Our target is an RND transporter from Roseateles, or possibly one domain of it: MDHAAHAPAASVPAAPAPWTLGELRKIDAAGGKITLKHEEIAHLDMPPMTMGFRLRSPSLLEGRKVGERVRFRVEMQSGGLVVTALELAP

Our starting binder is a nanobody of 118 residues: QVQLQESGGGLVQAGGSLRLSCAASGYTFNIPMMGWYRQAPGKEREFVAAIFWRGKTFYADSVKGRFTISRDNAKNTVYLQMNSLKPEDTAVYYCAALTPSEEIKFYWGQGTQVTVSS

In silico complex, binder last:
């Protein structure tokens, strides 16, 4: 996260993407990616489908298992889709 | 297999306009995202613009306000309208498609050259 103070070229990023619900269908921890059967991703106008996503960080997988109902945040970054948060669904 | 064919590149004076097209074939399902990337000599390929199935768009800061991406889902075709072109827009422009897949899979076109002369 960039700091928006003064000089260092830091900037404040846009508000975090909203949560999307899904089912964790596959984990590729070595490849840093997951497969989600996801509901509509509203901020991307993306309909429900099953699709692979790259993870921002491997730490997002701590405690996660295939089959779990999850909520996640996904962002468009440098032309790719990146999961920035991944949690059990409430 | 998705095959992507770009067209519409060429030579244009600074301040001019070009319209690129890219048709996807060999794939009959929804393509969640199509986009344009570009690569100038000696530089890494960089993102230009993307458009999602229902029309949500994203642009690189360097082209925002000058370039417009659009798509025709019935034809699986994406367009890039490039206005107010600058010499720094000179590059090979590649069409890209992200398909629904358990693997993250981008398909790429062969590229079309855009040259902006001052």
């Amino acid at each position: 996260m960039d700091h928006a103070a003064h000089a260092p070229a830091a900037s404040v990023p846009a508000a975090p993407a909203p949560w999307t619900l899904g089912e964790l269908r596959k984990i590729d921890a070595a490849g840093g990616k997951i497969t989600l059967k996801h509901e509509e991703i509203a901020h991307l106008d993306m309909p429900p489908m099953t699709m692979g996503f790259r993870l921002r960080s491997p730490s997002l997988l701590e405690g996660r298992k295939v089959g779990e109902r999850v909520r996640f945040r996904v962002e468009m970054q440098s032309g790719g889709l990146v999961v920035t948060a991944l949690e059990l669904a409430p | 297999q998705v095959q992507l064919q770009e067209s519409g590149g060429g030579l244009v004076q600074a301040g001019g306009s070009l319209r690129l097209s890219c048709a996807a074939s060999g794939y009959t399902f929804n393509i969640p995202m199509m986009g344009w990337y570009r690569q100038a000599p000696g530089k890494e390929r960089e993102f230009v613009a993307a458009i999602f199935w229902r029309g949500k768009t994203f642009y690189a800061d360097s082209v925002k306000g000058r370039f417009t991406i659009s798509r025709d889902n019935a034809k699986n075709t994406v367009y890039l309208q490039m206005n107010s072109l600058k010499p720094e827009d000179t590059a090979v422009y590649y069409c890209a498609a992200l398909t629904p897949s358990e693997e993250i899979k981008f398909y790429w076109g062969q590229g079309t050259q855009v040259t902006v002369s001052s």

The site combines a greasy patch of the target, around L44, M46, M49, M51, M76 and L81, with strands bearing K26, K33, T35 and G52. The binder's CDR1 and CDR2 rest on the patch, its CDR3 reaches along the strands, and its framework meets the target's loop at S78 and G79. Numbering is sequential along each chain, with no antibody scheme.

Every structure and outcome here comes from computation, and none from experiment. Each step swaps binder residues in the working design, our best so far, and is judged against it.

## Step 1: E103D

We begin in CDR3, where E103 forms a salt bridge with target K26. Against the target, the E103D form is predicted to perform better than the starting design. The aspartate pairs with target K33 instead, so the shorter acid may be better placed for that lysine. We carry E103D forward.

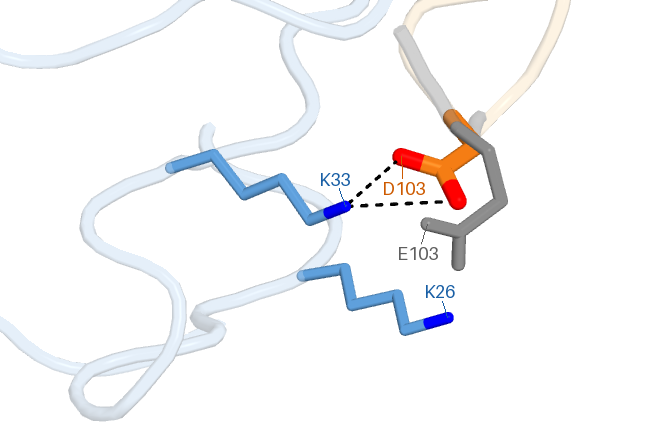
E103D beside target K26 and K33, with the old side chain gray, the new one orange and target residues blue. Throughout, dashed lines are the polar contacts of just the one model drawn; the discussion ignores those that don't recur across predictions.

## Step 2: P32L+S101L

P32 rests on target M46 and M49, while S101 makes a backbone-to-backbone hydrogen bond with target G52. With P32L+S101L, predicted affinity falls sharply. L32 adds target M51 to its contacts, but L101 loses the hydrogen bond, and binder R54 loses its salt bridge to target E40. The extra bulk may push the loops out of place, so we keep the working design.

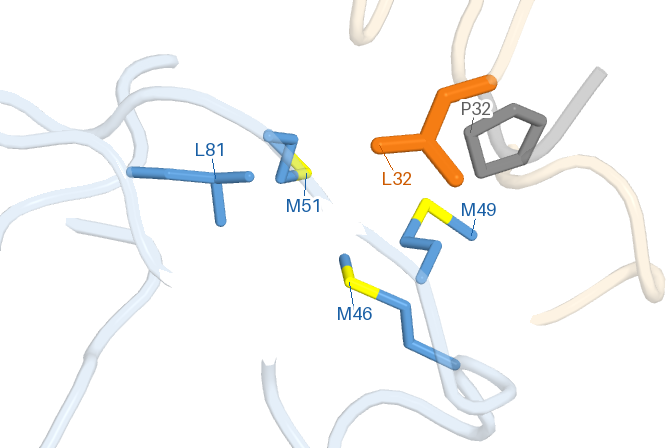
P32L with target M46, M49, M51 and L81.

## Step 3: P32V+E102D

P32 again starts on target M46 and M49, and E102 lies against target T35, hydrogen-bonding to it through the backbone. P32V+E102D renders the binder more potent in the prediction. V32 keeps both methionines, while D102 hydrogen-bonds to T35 and gains a salt bridge with target K26. Each of the target's two lysines now has an acidic partner, a plausible reason, though neither swap is tested alone. Both join the working design.

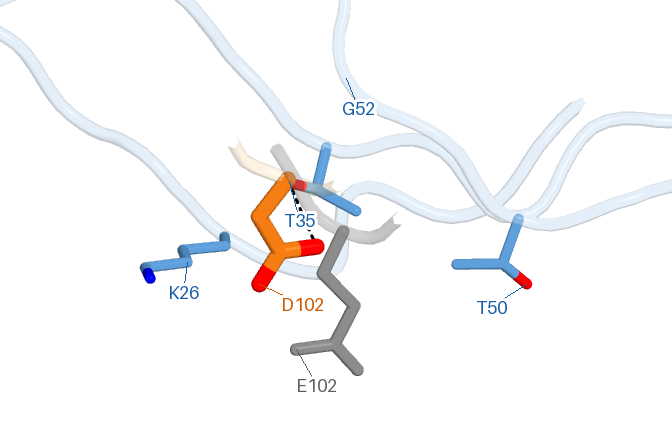
E102D with target K26, T35, T50 and G52.

## Step 4: W53H+F58G

In CDR2, W53 leans on target P47, and F58 covers target L44 and M76. For predicted binding, W53H+F58G is very harmful. The complex cannot be placed with confidence, so we have no new contacts to read. Stripping a ring off the greasy patch is a likely cost, but we cannot separate the swaps, and we drop both.

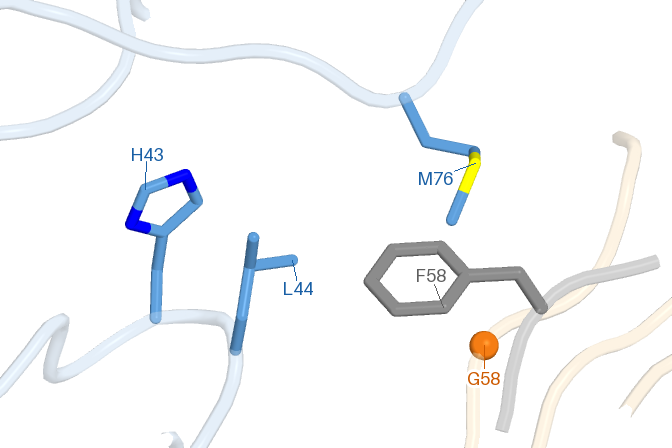
F58G with target H43, L44 and M76.

## Step 5: V32N+W53L

V32 sits on target M46 and M49, and W53 on target P47. The V32N+W53L form is expected to perform far worse than the working design. N32 holds only M49, and L53 finds no lasting contact. A polar amide is probably a poor neighbour for the methionines, though either swap could contribute. Neither is kept.

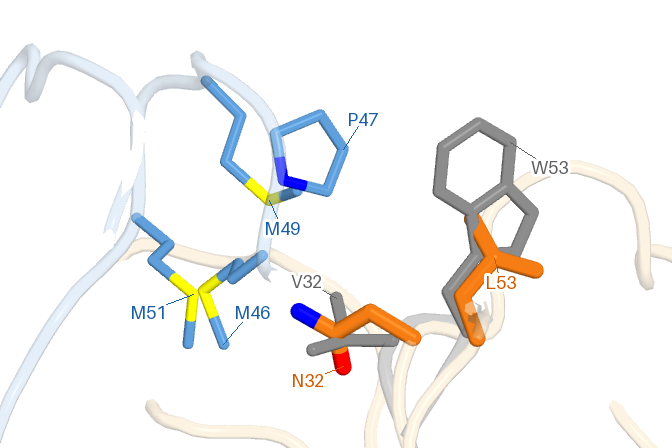
V32N+W53L with target M46, P47, M49 and M51.

## Step 6: L98A+D103F

L98 touches target M51, and D103 pairs with target K33. When we make L98A+D103F, modelled affinity drops steeply. A98 no longer reaches the target, and F103 lies across target K26, D28, K33 and I34 with no salt bridge. Binder V32, M33 and F52 also lose contacts on the patch. The ring's new contacts apparently cannot repay these losses, and we discard the pair.

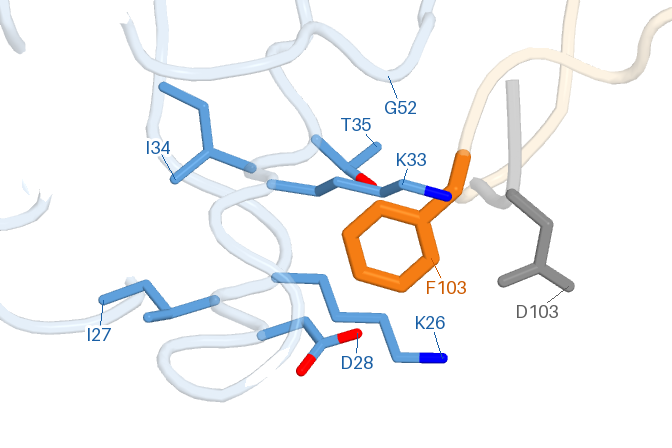
D103F with target K26, I27, D28, K33, I34, T35 and G52.

## Step 7: F58M+L98D

F58 lies over target L44 and M76, and L98 against target M51. F58M+L98D leaves the binder far less potent, by prediction. M58 keeps both partners, but D98 only grazes target M51 and L81, and binder Y37 loses its hydrogen bond to the backbone of target G79. A charge among greasy side chains is costly to strip of water, which makes D98 the likelier cause. The working design stands.

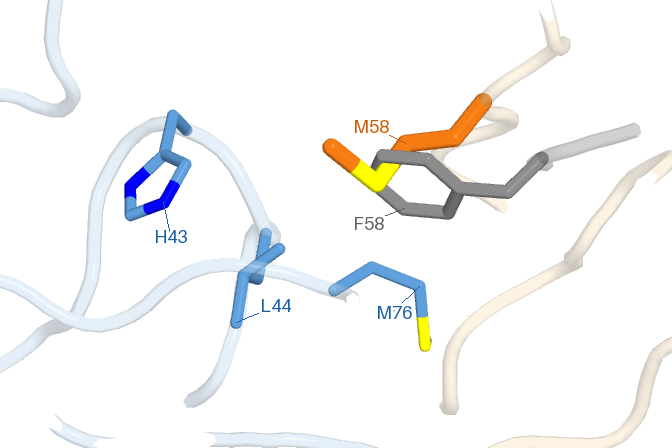
F58M with target H43, L44 and M76.

## Step 8: S101T+I104G

S101 holds the backbone of target G52, and I104 nestles against target K33, G52, F53 and R54. For computed binding, S101T+I104G is highly damaging. T101 makes no stable contact, and G104 merely brushes the target. The binder shifts, and its Y37 lets go of target G79. CDR3 seems to have lost its grip on the strand, so we leave these swaps behind.

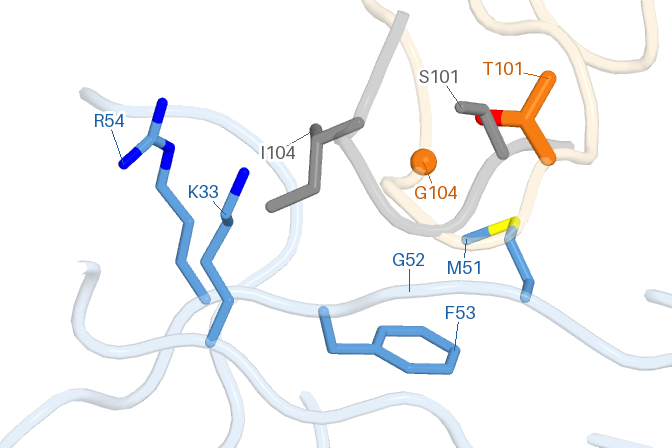
S101T+I104G with target K33, M51, G52, F53 and R54.

## Step 9: F52M+D102R

Binder F52 sits among target L44, M76 and L81, while D102 engages target K26 and T35. The F52M+D102R form is predicted to do much worse than the working design. M52 still lies on the patch, but R102 retains only a backbone hydrogen bond to T35, and binder R54 parts from target E40. Putting a positive charge near K26, where an acid used to pair, is the probable penalty. We keep neither swap.

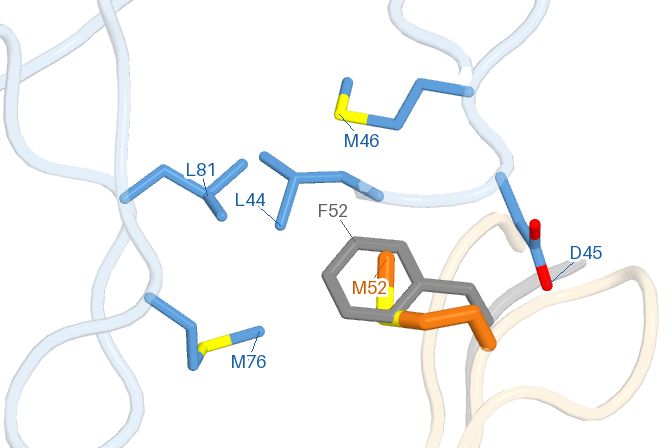
F52M with target L44, D45, M46, M76 and L81.

## Step 10: V32A+F106H

V32 contacts target M46 and M49, whereas F106 just skims target G79. With V32A+F106H, expected affinity falls. A32 loses M46, and H106 has no consistent partner. Binder S101 gains a backbone hydrogen bond with target T50, but D102 loses its salt bridge to target K26. Alanine may be too small to seat CDR1 as valine does, and we pass on this pair.

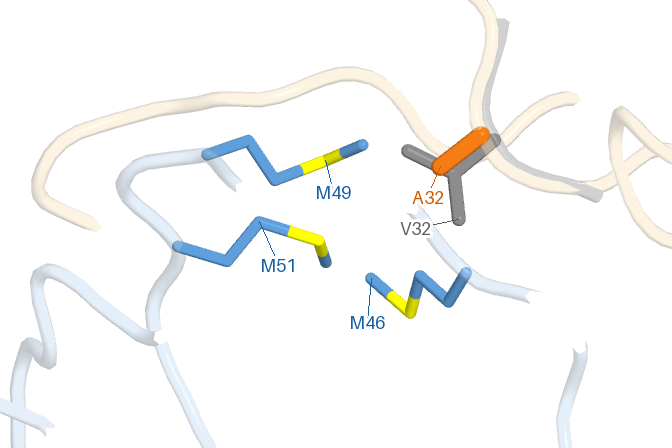
V32A with target M46, M49 and M51.

## Step 11: L98F+F106L

L98 meets target M51, and F106 is at the fringe of target G79. L98F+F106L makes the binder much less potent in the model. F98 still meets M51, and L106 gives up a contact that was already faint. The contacts do not explain so large a drop. The working design stays as it is.

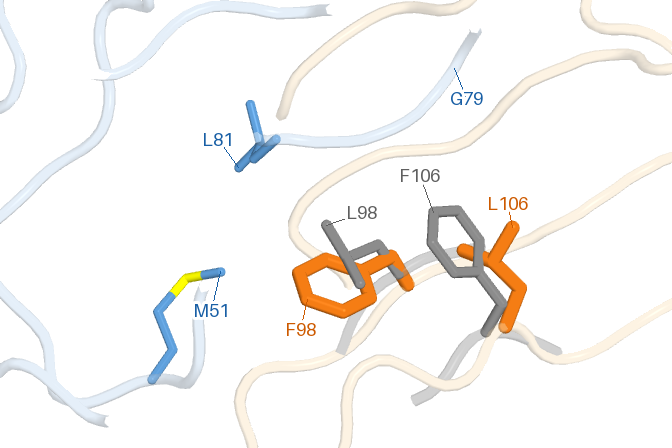
L98F+F106L with target M51, G79 and L81.

## Step 12: M33E+S101H

Binder M33 rests on target M76, and S101 bonds to the backbone of target G52. For predicted binding, M33E+S101H is a large setback. H101 preserves that bond, but E33 hardly reaches M76, and binder D102 loses hold of target T35. An acid probably suits the greasy patch poorly, and the histidine may unsettle its neighbour. Both swaps are dropped.

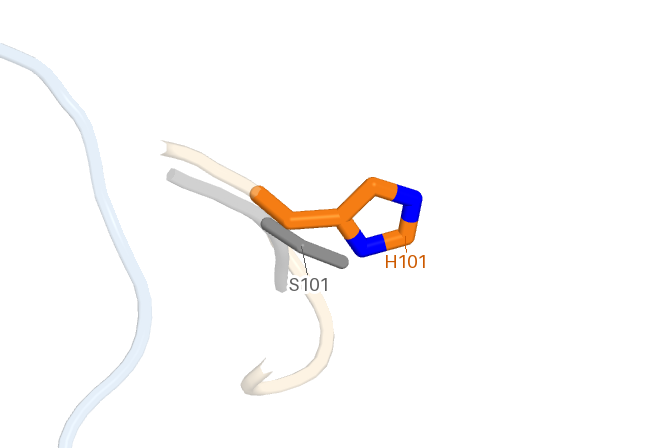
S101H, with no target residue close enough to be drawn.

## Step 13: F52V+L98M

Binder F52 spans target L44, M76 and L81, and L98 adjoins target M51. The F52V+L98M form is computed to perform far below the working design. M98 keeps M51 and adds L81, while V52 makes only glancing contact with target L44, D45 and M46. Valine looks too short to fill the space the ring leaves, and we keep the working design.

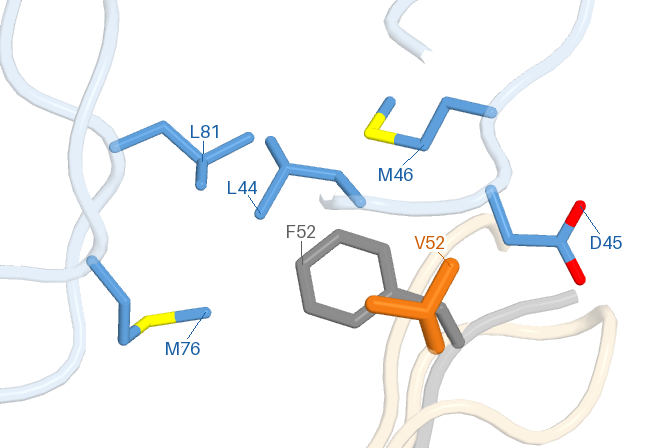
F52V with target L44, D45, M46, M76 and L81.

## Step 14: F52M+K56R

We return to binder F52, on target L44, M76 and L81, together with K56, on L44. With F52M+K56R, predicted affinity holds about steady. M52 touches target L44 and M46, while R56 lies along target H43, L44 and D45 and hydrogen-bonds to the H43 backbone. Either methionine is tolerated, which would point to D102R in step 9, or arginine makes up for it. With no clear gain, we adopt neither.

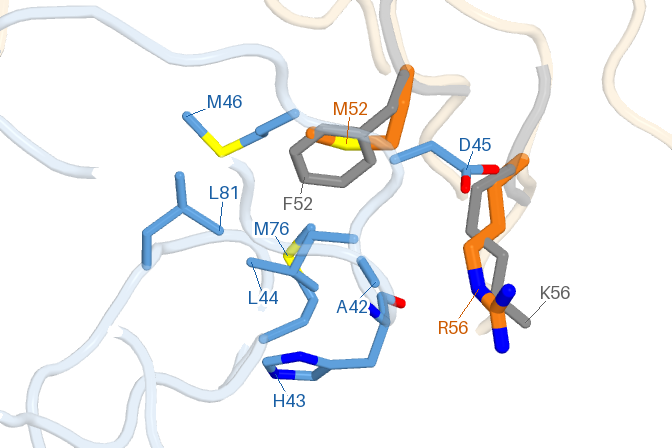
F52M+K56R with target A42, H43, L44, D45, M46, M76 and L81.

## Step 15: F58I+F106V

F58 covers target L44 and M76, and F106 lightly touches target G79. F58I+F106V is predicted to render the binder far less potent. I58 scarcely meets its partners, V106 has no settled contact, and the framework's Y37 and F47 lose packing against the target loop. A branched side chain may not replace the ring's broad face. We set the pair aside.

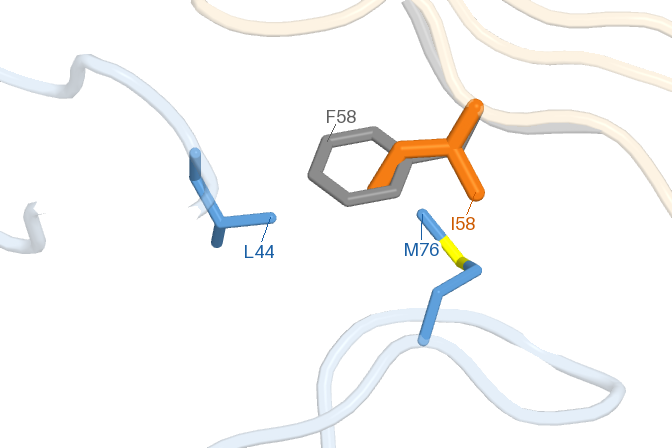
F58I with target L44 and M76, the old binder laid onto the new pose.

## Step 16: W53S+K56I

W53 rests against target P47, and K56 against target L44. For modelled binding, W53S+K56I is beneficial. S53 makes no lasting contact, while I56 stays on L44. Isoleucine may be a better match for that leucine than a charged lysine, but the contacts alone do not explain the gain. The tryptophan, at least, is dispensable in this pairing. We carry both swaps forward.

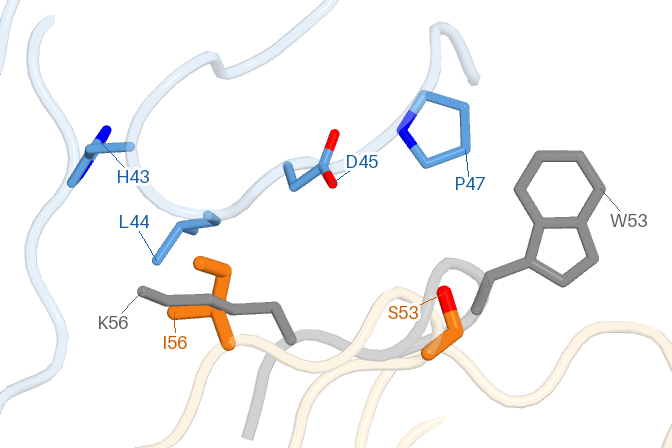
W53S+K56I with target H43, L44, D45 and P47.

## Step 17: I56R+I104G

I56 sits on target L44, and I104 against target K33, G52, F53 and R54. The I56R+I104G form is expected to perform worse than the working design. R56 keeps L44 and bonds to the backbone of target H43, but G104 only brushes target M51 and G52. As in step 8, losing the isoleucine's packing on the strands is a likely cost. Neither swap is kept.

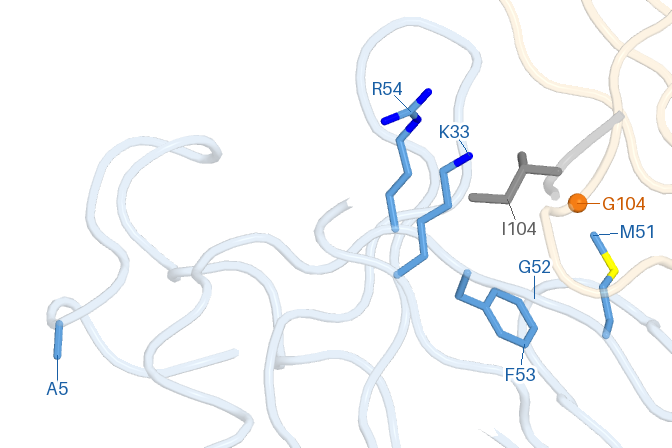
I104G with target A5, K33, M51, G52, F53 and R54.

## The design we end with

The best design overall comes from step 16 and carries P32V+W53S+K56I+E102D+E103D. It is predicted to bind far better than the start, with a confidently modelled interface.

Its sequence is: QVQLQESGGGLVQAGGSLRLSCAASGYTFNIVMMGWYRQAPGKEREFVAAIFSRGITFYADSVKGRFTISRDNAKNTVYLQMNSLKPEDTAVYYCAALTPSDDIKFYWGQGTQVTVSS

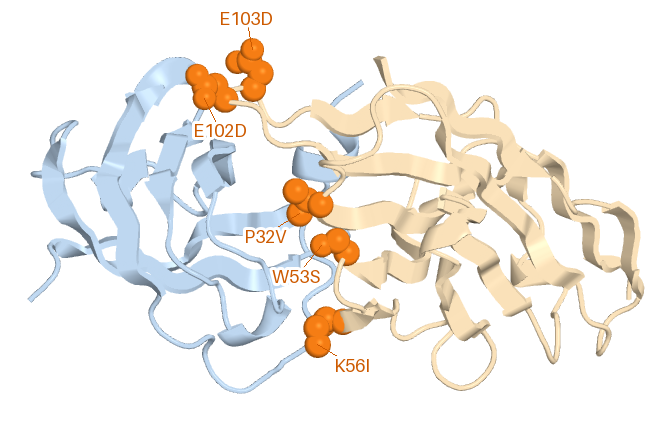
The whole final complex, target pale blue and binder pale orange, with side chains that differ from the start as orange spheres.

So what does this target want? Most swaps came in pairs, so our reading of single positions is an inference. On the greasy patch, the predictions favor nonpolar side chains of the right size. The binder's V32 meets target M46 and M49, its M33 meets target M76, and its L98 and P100 meet target M51 and M49. Its F52 and F58 lay rings over target L44 and M76, with I56 also on L44, while position 53 can be small.

Along the strands, the predictions favor short acids at binder 102 and 103, facing target K26 and K33. These are flanked by S101, bonded to the backbone of target G52, and the bulky, nonpolar I104. Elsewhere, binder Y37 and F47 hold the target loop at G79, and binder R54 now pairs with target D45.

The predictions argue against charged or amide side chains facing the target's methionines, a positive charge at binder 102, and cutting down the binder's side chains at 52, 58, 98 or 104. They also favor leaving binder S101 and F106 alone, since every pair that changed either one fared worse.